Biochemist: A lone arginine stands out in this helical, largely hydrophobic site on a fungal DUF423-domain-containing protein. The binder is a nanobody, and numbering runs sequentially along each chain rather than by an antibody scheme.

The target sequence is MDRETFWKIGASYGAAAVALGAFGAHGLKRHINDPARIANWNTAAHYQLIHAVVVLVAGDHPVAASLLTAGMTMFSGSIYALTLDPARFRFMGPITPLGGLLMIAGWVTLAFSKSGNATRAMRL

The starting nanobody is DVQLVESGGGSVQAGGSLRLSCAASGRGHEILAMAWFRQAPGKEREFVVAITLVNGLTSYADSVKGRFTISVDNAKDTVYLQMNSLKPEDTAVYYCAALAEDKDTGTVYFYWGLGTQVTVSS

A model of the two together, with the target as the first chain:
């Protein structure tokens, strides 16, 4: 994937994370009484927003951006599904820890990379 | 496409050991991570262990920590699962999985193997 594609993914995932976080804070409480499930949803939305921002600006680091994108999709996506319908989506439970590992690997890849054109993204 | 071929399954008594292998093949793909999952009869498929190939990070399910070890061949496309101190509750079909990126498009795909049976008798 190229830099423009990661920009669009990061922006789209960021918008979705804000909407999902708002649903978690206001809408989800009307349908689910379990505080642990609501907390899991909010964690998933927060992680998605944070990693969407990283993907938005990680165009010079495509391996890291791919790991972060796949990781947050699997981590947060599996948690959303398991929160909404745990019986239907319980097969997604094993995907959550793999998503977490991929996000960690993405951050480690960035930590050992040279900084790229971060100032160019700031100018835009 | 990526093909995954598992081997090394079989029967063993409790306390015994087995070594599973998973060979990945396929042109035009870069493998980002490989994992083992398992599915016991009547249960959902569960995560066992994964390794990232770029930096060698691992994550183990709590039920197998200290007993199972994942490792990667220097060829990078084969992973091994050393399973020690096996228990009857480890009986399952073990599936290899890979997360791979198409080098041309950058699209990431998740691939499953066909599985290998592991049976641990008491």
């Amino acid at each position: 994937m190229d830099r423009e594609t990661f920009w669009k993914i990061g922006a789209s995932y960021g918008a979705a994370a804000v909407a999902l976080g708002a649903f978690g804070a206001h809408g989800l409480k009307r349908h689910i009484n379990d505080p642990a499930r609501i907390a899991n949803w909010n964690t998933a939305a927060h992680y998605q927003l944070i990693h969407a921002v990283v993907v938005l600006v990680a165009g010079d680091h495509p391996v890291a951006a791919s790991l972060l994108t796949a990781g947050m999709t699997m981590f947060s996506g599996s948690i959303y599904a398991l929160t909404l319908d745990p019986a239907r989506f319980r097969f997604m439970g094993p995907i959550t820890p793999l998503g977490g590992l991929l996000m960690i690997a993405g951050w480690v890849t960035l930590a050992f990379s040279k900084s790229g054109n971060a100032t160019r993204a700031m100018r835009l | 496409d990526v093909q995954l071929v598992e081997s090394g399954g079989g029967s063993v008594q409790a306390g015994g050991s087995l070594r599973l292998s998973c060979a990945a093949s396929g042109r035009g793909h870069e493998i980002l991570a490989m994992a083992w999952f398992r599915q016991a009869p009547g249960k959902e498929r569960e995560f066992v262990v994964a390794i990232t190939l770029v930096n060698g990070l691992t994550s183990y399910a709590d039920s197998v920590k200290g007993r199972f070890t994942i490792s990667v061949d220097n060829a990078k496309d084969t992973v091994y699962l050393q399973m020690n101190s096996l228990k009857p509750e480890d009986t399952a079909v073990y599936y290899c999985a890979a997360l791979a990126e198409d080098k041309d498009t950058g699209t990431v795909y998740f691939y499953w193997g066909l599985g290998t049976q592991v049976t641990v008798s008491s």

Structural biologist: Every structure and binding effect here is computed, and none is measured.

Biochemist: The starting design has no reliable pose, so T107 in its CDR3 has no known partner. Should I expect T107I to leave binding intact, or change it?

Structural biologist: Change it, for the better, in the prediction. I107 only grazes target M1, too little to explain the gain. This variant becomes the incumbent, the best design so far.

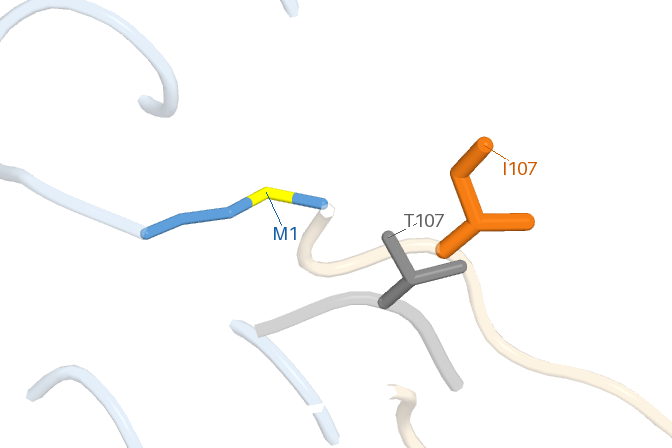
T107I beside target M1, with the old side chain gray, the new one orange and target residues blue, as in all the close-ups. The close-ups each come from a single predicted structure, whose polar contacts are dashed; the text goes by what most predictions agree on, which may be fewer bonds.

Biochemist: Binder N55, in CDR2, rests on target A105 and hydrogen-bonds to its backbone and to T109. Binder I107 grazes M1. If N55S+I107L were the only difference from the incumbent, would binding remain the same?

Structural biologist: No, predicted binding would fall sharply, and no reliable pose remains. Serine may be too short to replace asparagine, but the mutations cannot be judged separately. The incumbent stays.

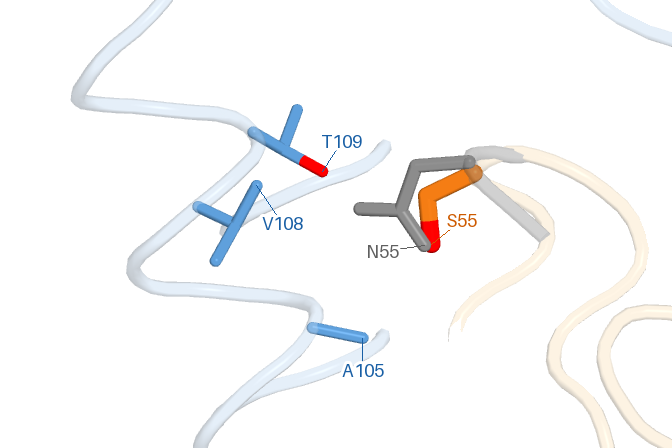
N55S laid onto the earlier design's pose, near target A105, V108 and T109.

Biochemist: Binder T52 in CDR2 sits against target L101 and A105, while binder E101 in CDR3 hydrogen-bonds to target S66. Is T52V+E101R an upgrade?

Structural biologist: Yes, a large predicted upgrade, and the new incumbent. V52 keeps threonine's partners and adds target L67. R101 brushes target P62 and S66, and framework F47 gains contact with target L98. Trading a hydroxyl for a methyl plausibly suits these leucines, though the charge reversal may also contribute.

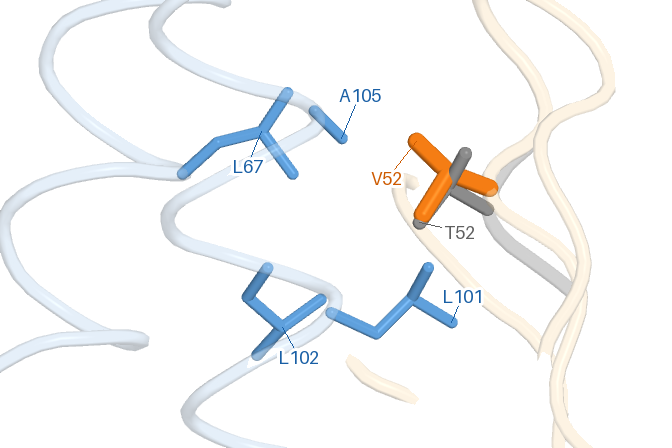
T52V among target L67, L101, L102 and A105.

Biochemist: In CDR3, L99 touches target A70 and L102, F110 touches target M74 and L98, and D104 has no lasting partner. Should I expect L99V+D104E+F110M to change binding?

Structural biologist: Yes, for the better, by the calculation, and all three carry forward. V99 keeps only L102, M110 lies on I95 and L98, and E104 remains unengaged. Binder L32 gains target S66 and L67, and binder V108 gains A70. Smaller or more flexible side chains may let the loops settle closer, but no single mutation can claim the credit.

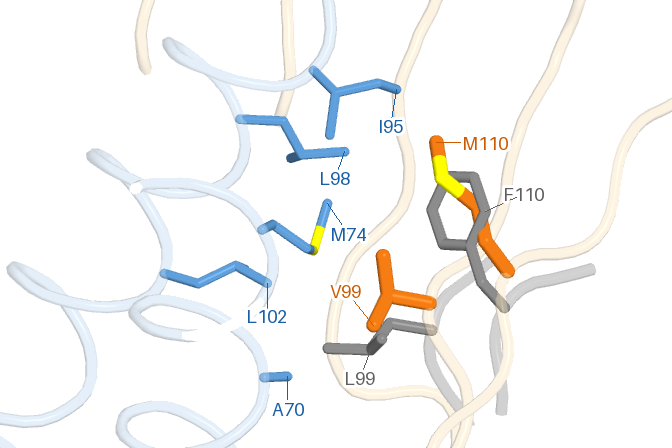
F110M and L99V with target A70, M74, I95, L98 and L102.

Biochemist: Binder E30 in CDR1 skims target V63, N55 hydrogen-bonds to target A105 and T109, and binder D102 has no steady partner. With E30T+N55V+D102S, would binding remain the same?

Structural biologist: Yes, about the same in the model, so the incumbent holds. T30 and S102 make no lasting contact, and binder L32 loses S66. V55 lies against target A105, V108 and T109, perhaps replacing hydrogen bonds with packing.

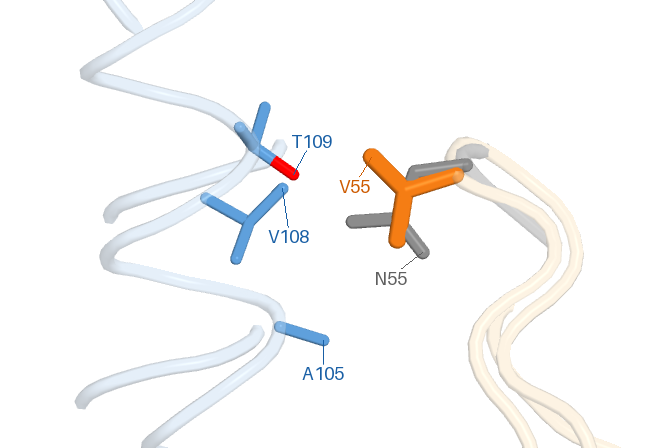
N55V next to target A105, V108 and T109.

Biochemist: Is N55V alone, removing the amide that bonds to target A105 and T109, an upgrade?

Structural biologist: No, more of a predicted sidegrade, and it is not kept. Valine again covers target A105, V108 and T109, and binder L32 again loses S66. Those hydrogen bonds appear dispensable when a compact hydrophobic group fills the spot.

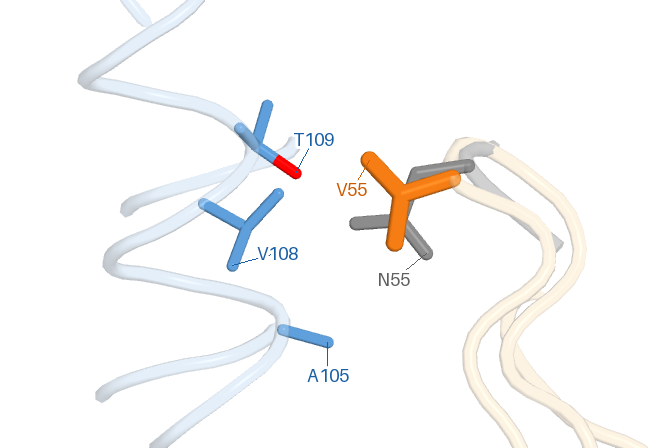
N55V as a single mutation, with target A105, V108 and T109.

Biochemist: The binder's own V108, in CDR3, rests on target A70. Should I expect V108A to leave binding intact?

Structural biologist: Yes, roughly intact, as modelled. Alanine only just reaches A70, which suggests that valine's extra packing contributes little. The incumbent is unchanged.

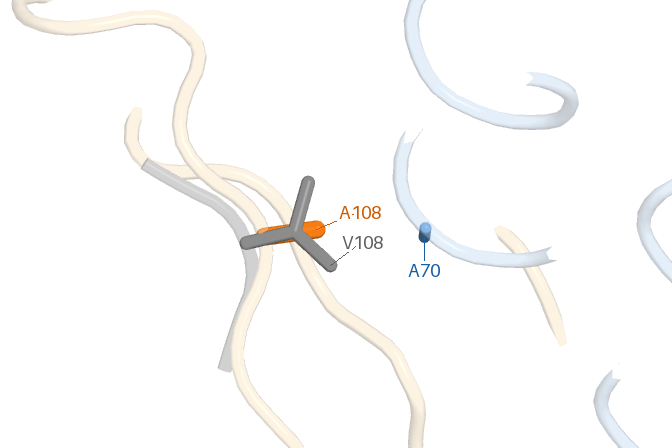
Binder V108A opposite target A70.

Biochemist: H29 in the binder's CDR1 has no persistent contact. If H29R were the only difference, would binding remain the same?

Structural biologist: Yes, it is expected to stay about level. Arginine finds no steady partner either, so its charge probably has little to act on. We keep H29.

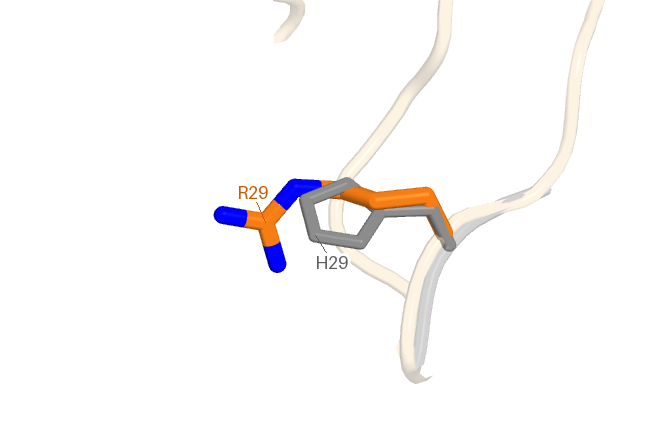
H29R, with no target residue close enough to be drawn.

Biochemist: In CDR2, L57 lies across target I104, A105 and V108, and S59 touches target L101. Is L57Y+S59R an upgrade?

Structural biologist: No, a predicted downgrade, and it is dropped. R59 reaches P97 as well as L101, but Y57 retains only target V108. A flat ring may fit this stretch of helix less well than branched leucine, although the arginine could share the blame.

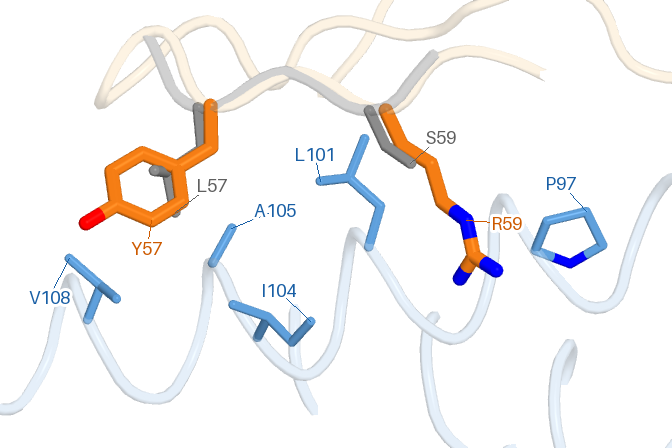
L57Y and S59R with target P97, L101, I104, A105 and V108.

Biochemist: Binder L32 in CDR1 meets target S66 and L67, and V52 meets target L67, L101 and A105. Should I expect L32F+V52I to leave binding intact, or change it?

Structural biologist: Change it, much for the worse, in the prediction. F32 keeps the same partners, while I52 trades L67 for target L102. Added bulk may crowd a snug region, but the contacts alone don't account for so large a drop. The incumbent stands.

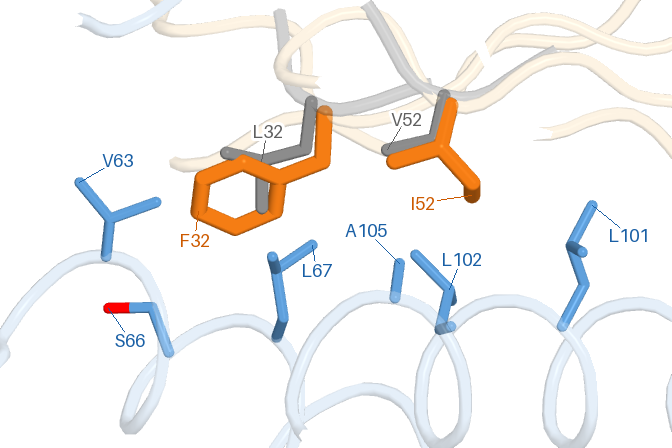
V52I and L32F with target V63, S66, L67, L101, L102 and A105.

Biochemist: Back to binder L57, on target I104, A105 and V108. With only L57F, would binding remain the same?

Structural biologist: No, computed binding would decrease, so leucine stays. Phenylalanine holds target I104 and V108 but loses A105, as tyrosine does. I infer that reaching down to the small alanine matters more than offering a larger hydrophobic surface.

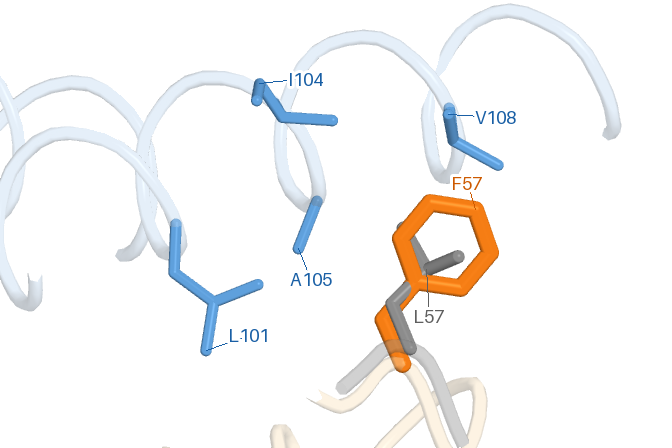
L57F near target L101, I104, A105 and V108.

Biochemist: Binder N55 bonds to target A105 and T109, T58 brushes target L101, and S59 rests on that same leucine. Is N55I+T58F+S59W an upgrade?

Structural biologist: No, a steep downgrade in the model, and it is set aside. I55 touches target A105 and V108 without the hydrogen bonds. F58 and W59 find nothing beyond L101, and binder F47 loses L98. The added bulk may disturb the neighbouring framework contact, though no mutation is isolated.

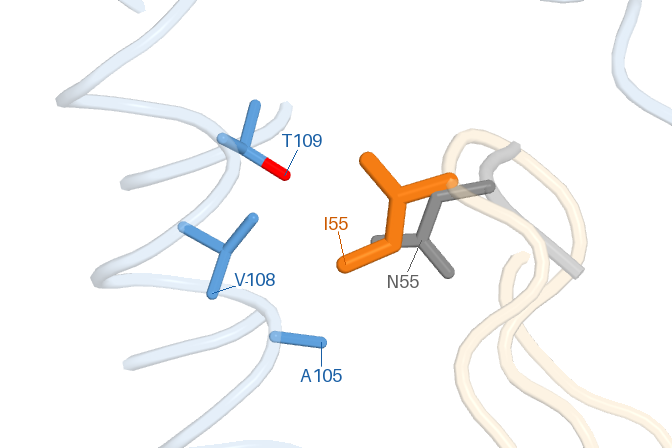
N55I facing target A105, V108 and T109.

Biochemist: Binder H29 has no steady partner, and N55 bonds to target A105 and T109. Should I expect H29R+N55V to change binding?

Structural biologist: No, predicted binding is essentially intact, as with each mutation alone. R29 stays unengaged, and V55 sits on target A105, V108 and T109. The pair offers no evident advantage, so the incumbent remains.

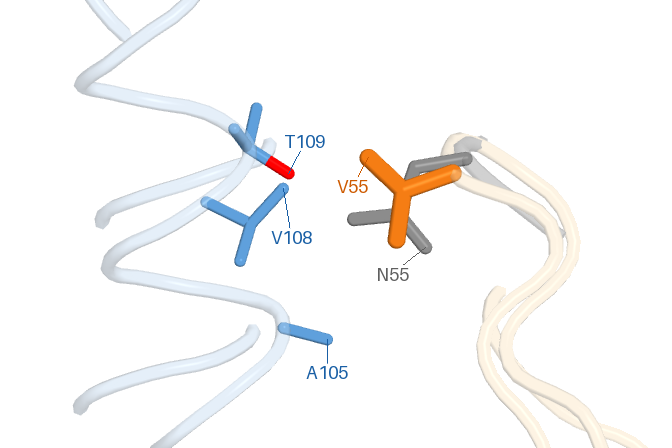
N55V from the paired variant, with target A105, V108 and T109.

Biochemist: Binder S59 touches target L101, V99 touches target L102, and binder V108 touches target A70. With S59W+V99L+V108S, would binding remain the same?

Structural biologist: No, it is predicted to fall a long way, and the variant is discarded. W59 covers P97 and L101, L99 moves to A70, and S108 skims S66. Binder L32 swaps target L67 for V63, and the backbone of binder T105 hydrogen-bonds to target T5. Framework F37 loses target P94 and L98. The nanobody seems to shift, and again tryptophan at 59 accompanies lost framework packing, without being shown to cause it.

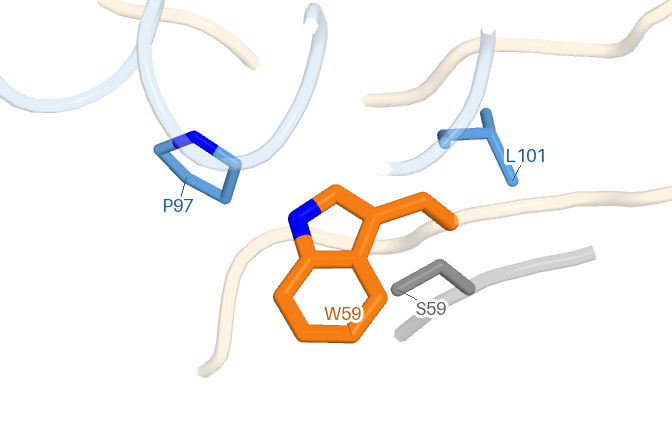
S59W with target P97 and L101.

Biochemist: In CDR2, A50 grazes target L98 and L101, N55 bonds to target A105 and T109, and L57 spans target I104, A105 and V108. Is A50F+N55T+L57K an upgrade?

Structural biologist: No, a severe predicted downgrade, with no trustworthy pose to inspect. A ring at 50 might clash, and lysine would put a charge on a hydrophobic patch, but these are guesses, and threonine may contribute too. The incumbent survives.

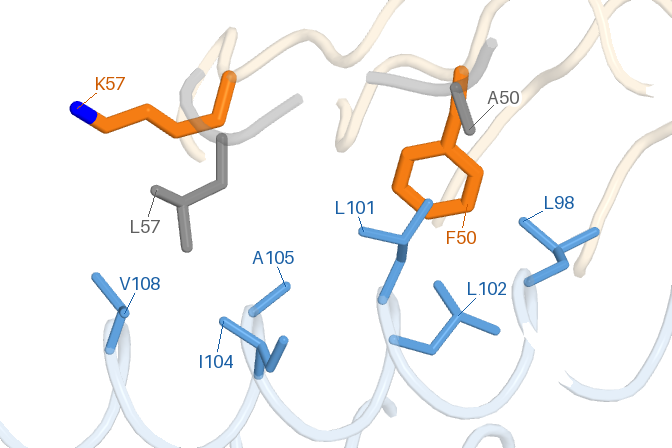
L57K and A50F with target L98, L101, L102, I104, A105 and V108.

Biochemist: Which design is best overall?

Structural biologist: The one carrying T52V+L99V+E101R+D104E+T107I+F110M. It has a confident modelled interface and is predicted to bind far better than the start.

Its sequence is DVQLVESGGGSVQAGGSLRLSCAASGRGHEILAMAWFRQAPGKEREFVVAIVLVNGLTSYADSVKGRFTISVDNAKDTVYLQMNSLKPEDTAVYYCAAVARDKETGIVYMYWGLGTQVTVSS

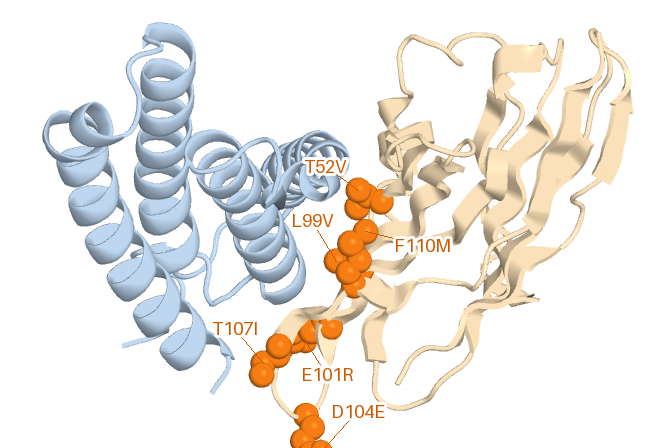
The final complex, with the target pale blue, the binder pale orange and side chains that differ from the start as orange spheres.

Biochemist: So what does this target want from a binder?

Structural biologist: The predictions favor close-fitting hydrophobic side chains along its helices. Framework F37 and F47, with M110 from CDR3, cover the target patch of P94, I95, P97 and L98. Binder V52 sits among target L67, L101 and A105, while L32 meets S66 and L67, V54 meets V63, and V99 meets L102. Binder 57 prefers leucine, spanning target I104, A105 and V108.

Polar partners complete the modelled interface. Binder E44 forms a salt bridge with that lone arginine, target R90, and binder R101 hydrogen-bonds to target S66 in the final design. Binder 55 accepts asparagine or valine, 108 accepts valine or alanine, and 29 tolerates arginine.

The predictions argue against aromatic rings at binder 57. More tentatively, since those mutations come only in combinations, they discourage extra bulk at 32, 50, 52, 58 and 59, lysine at 57, and changes that loosen the framework phenylalanines' hold on target L98.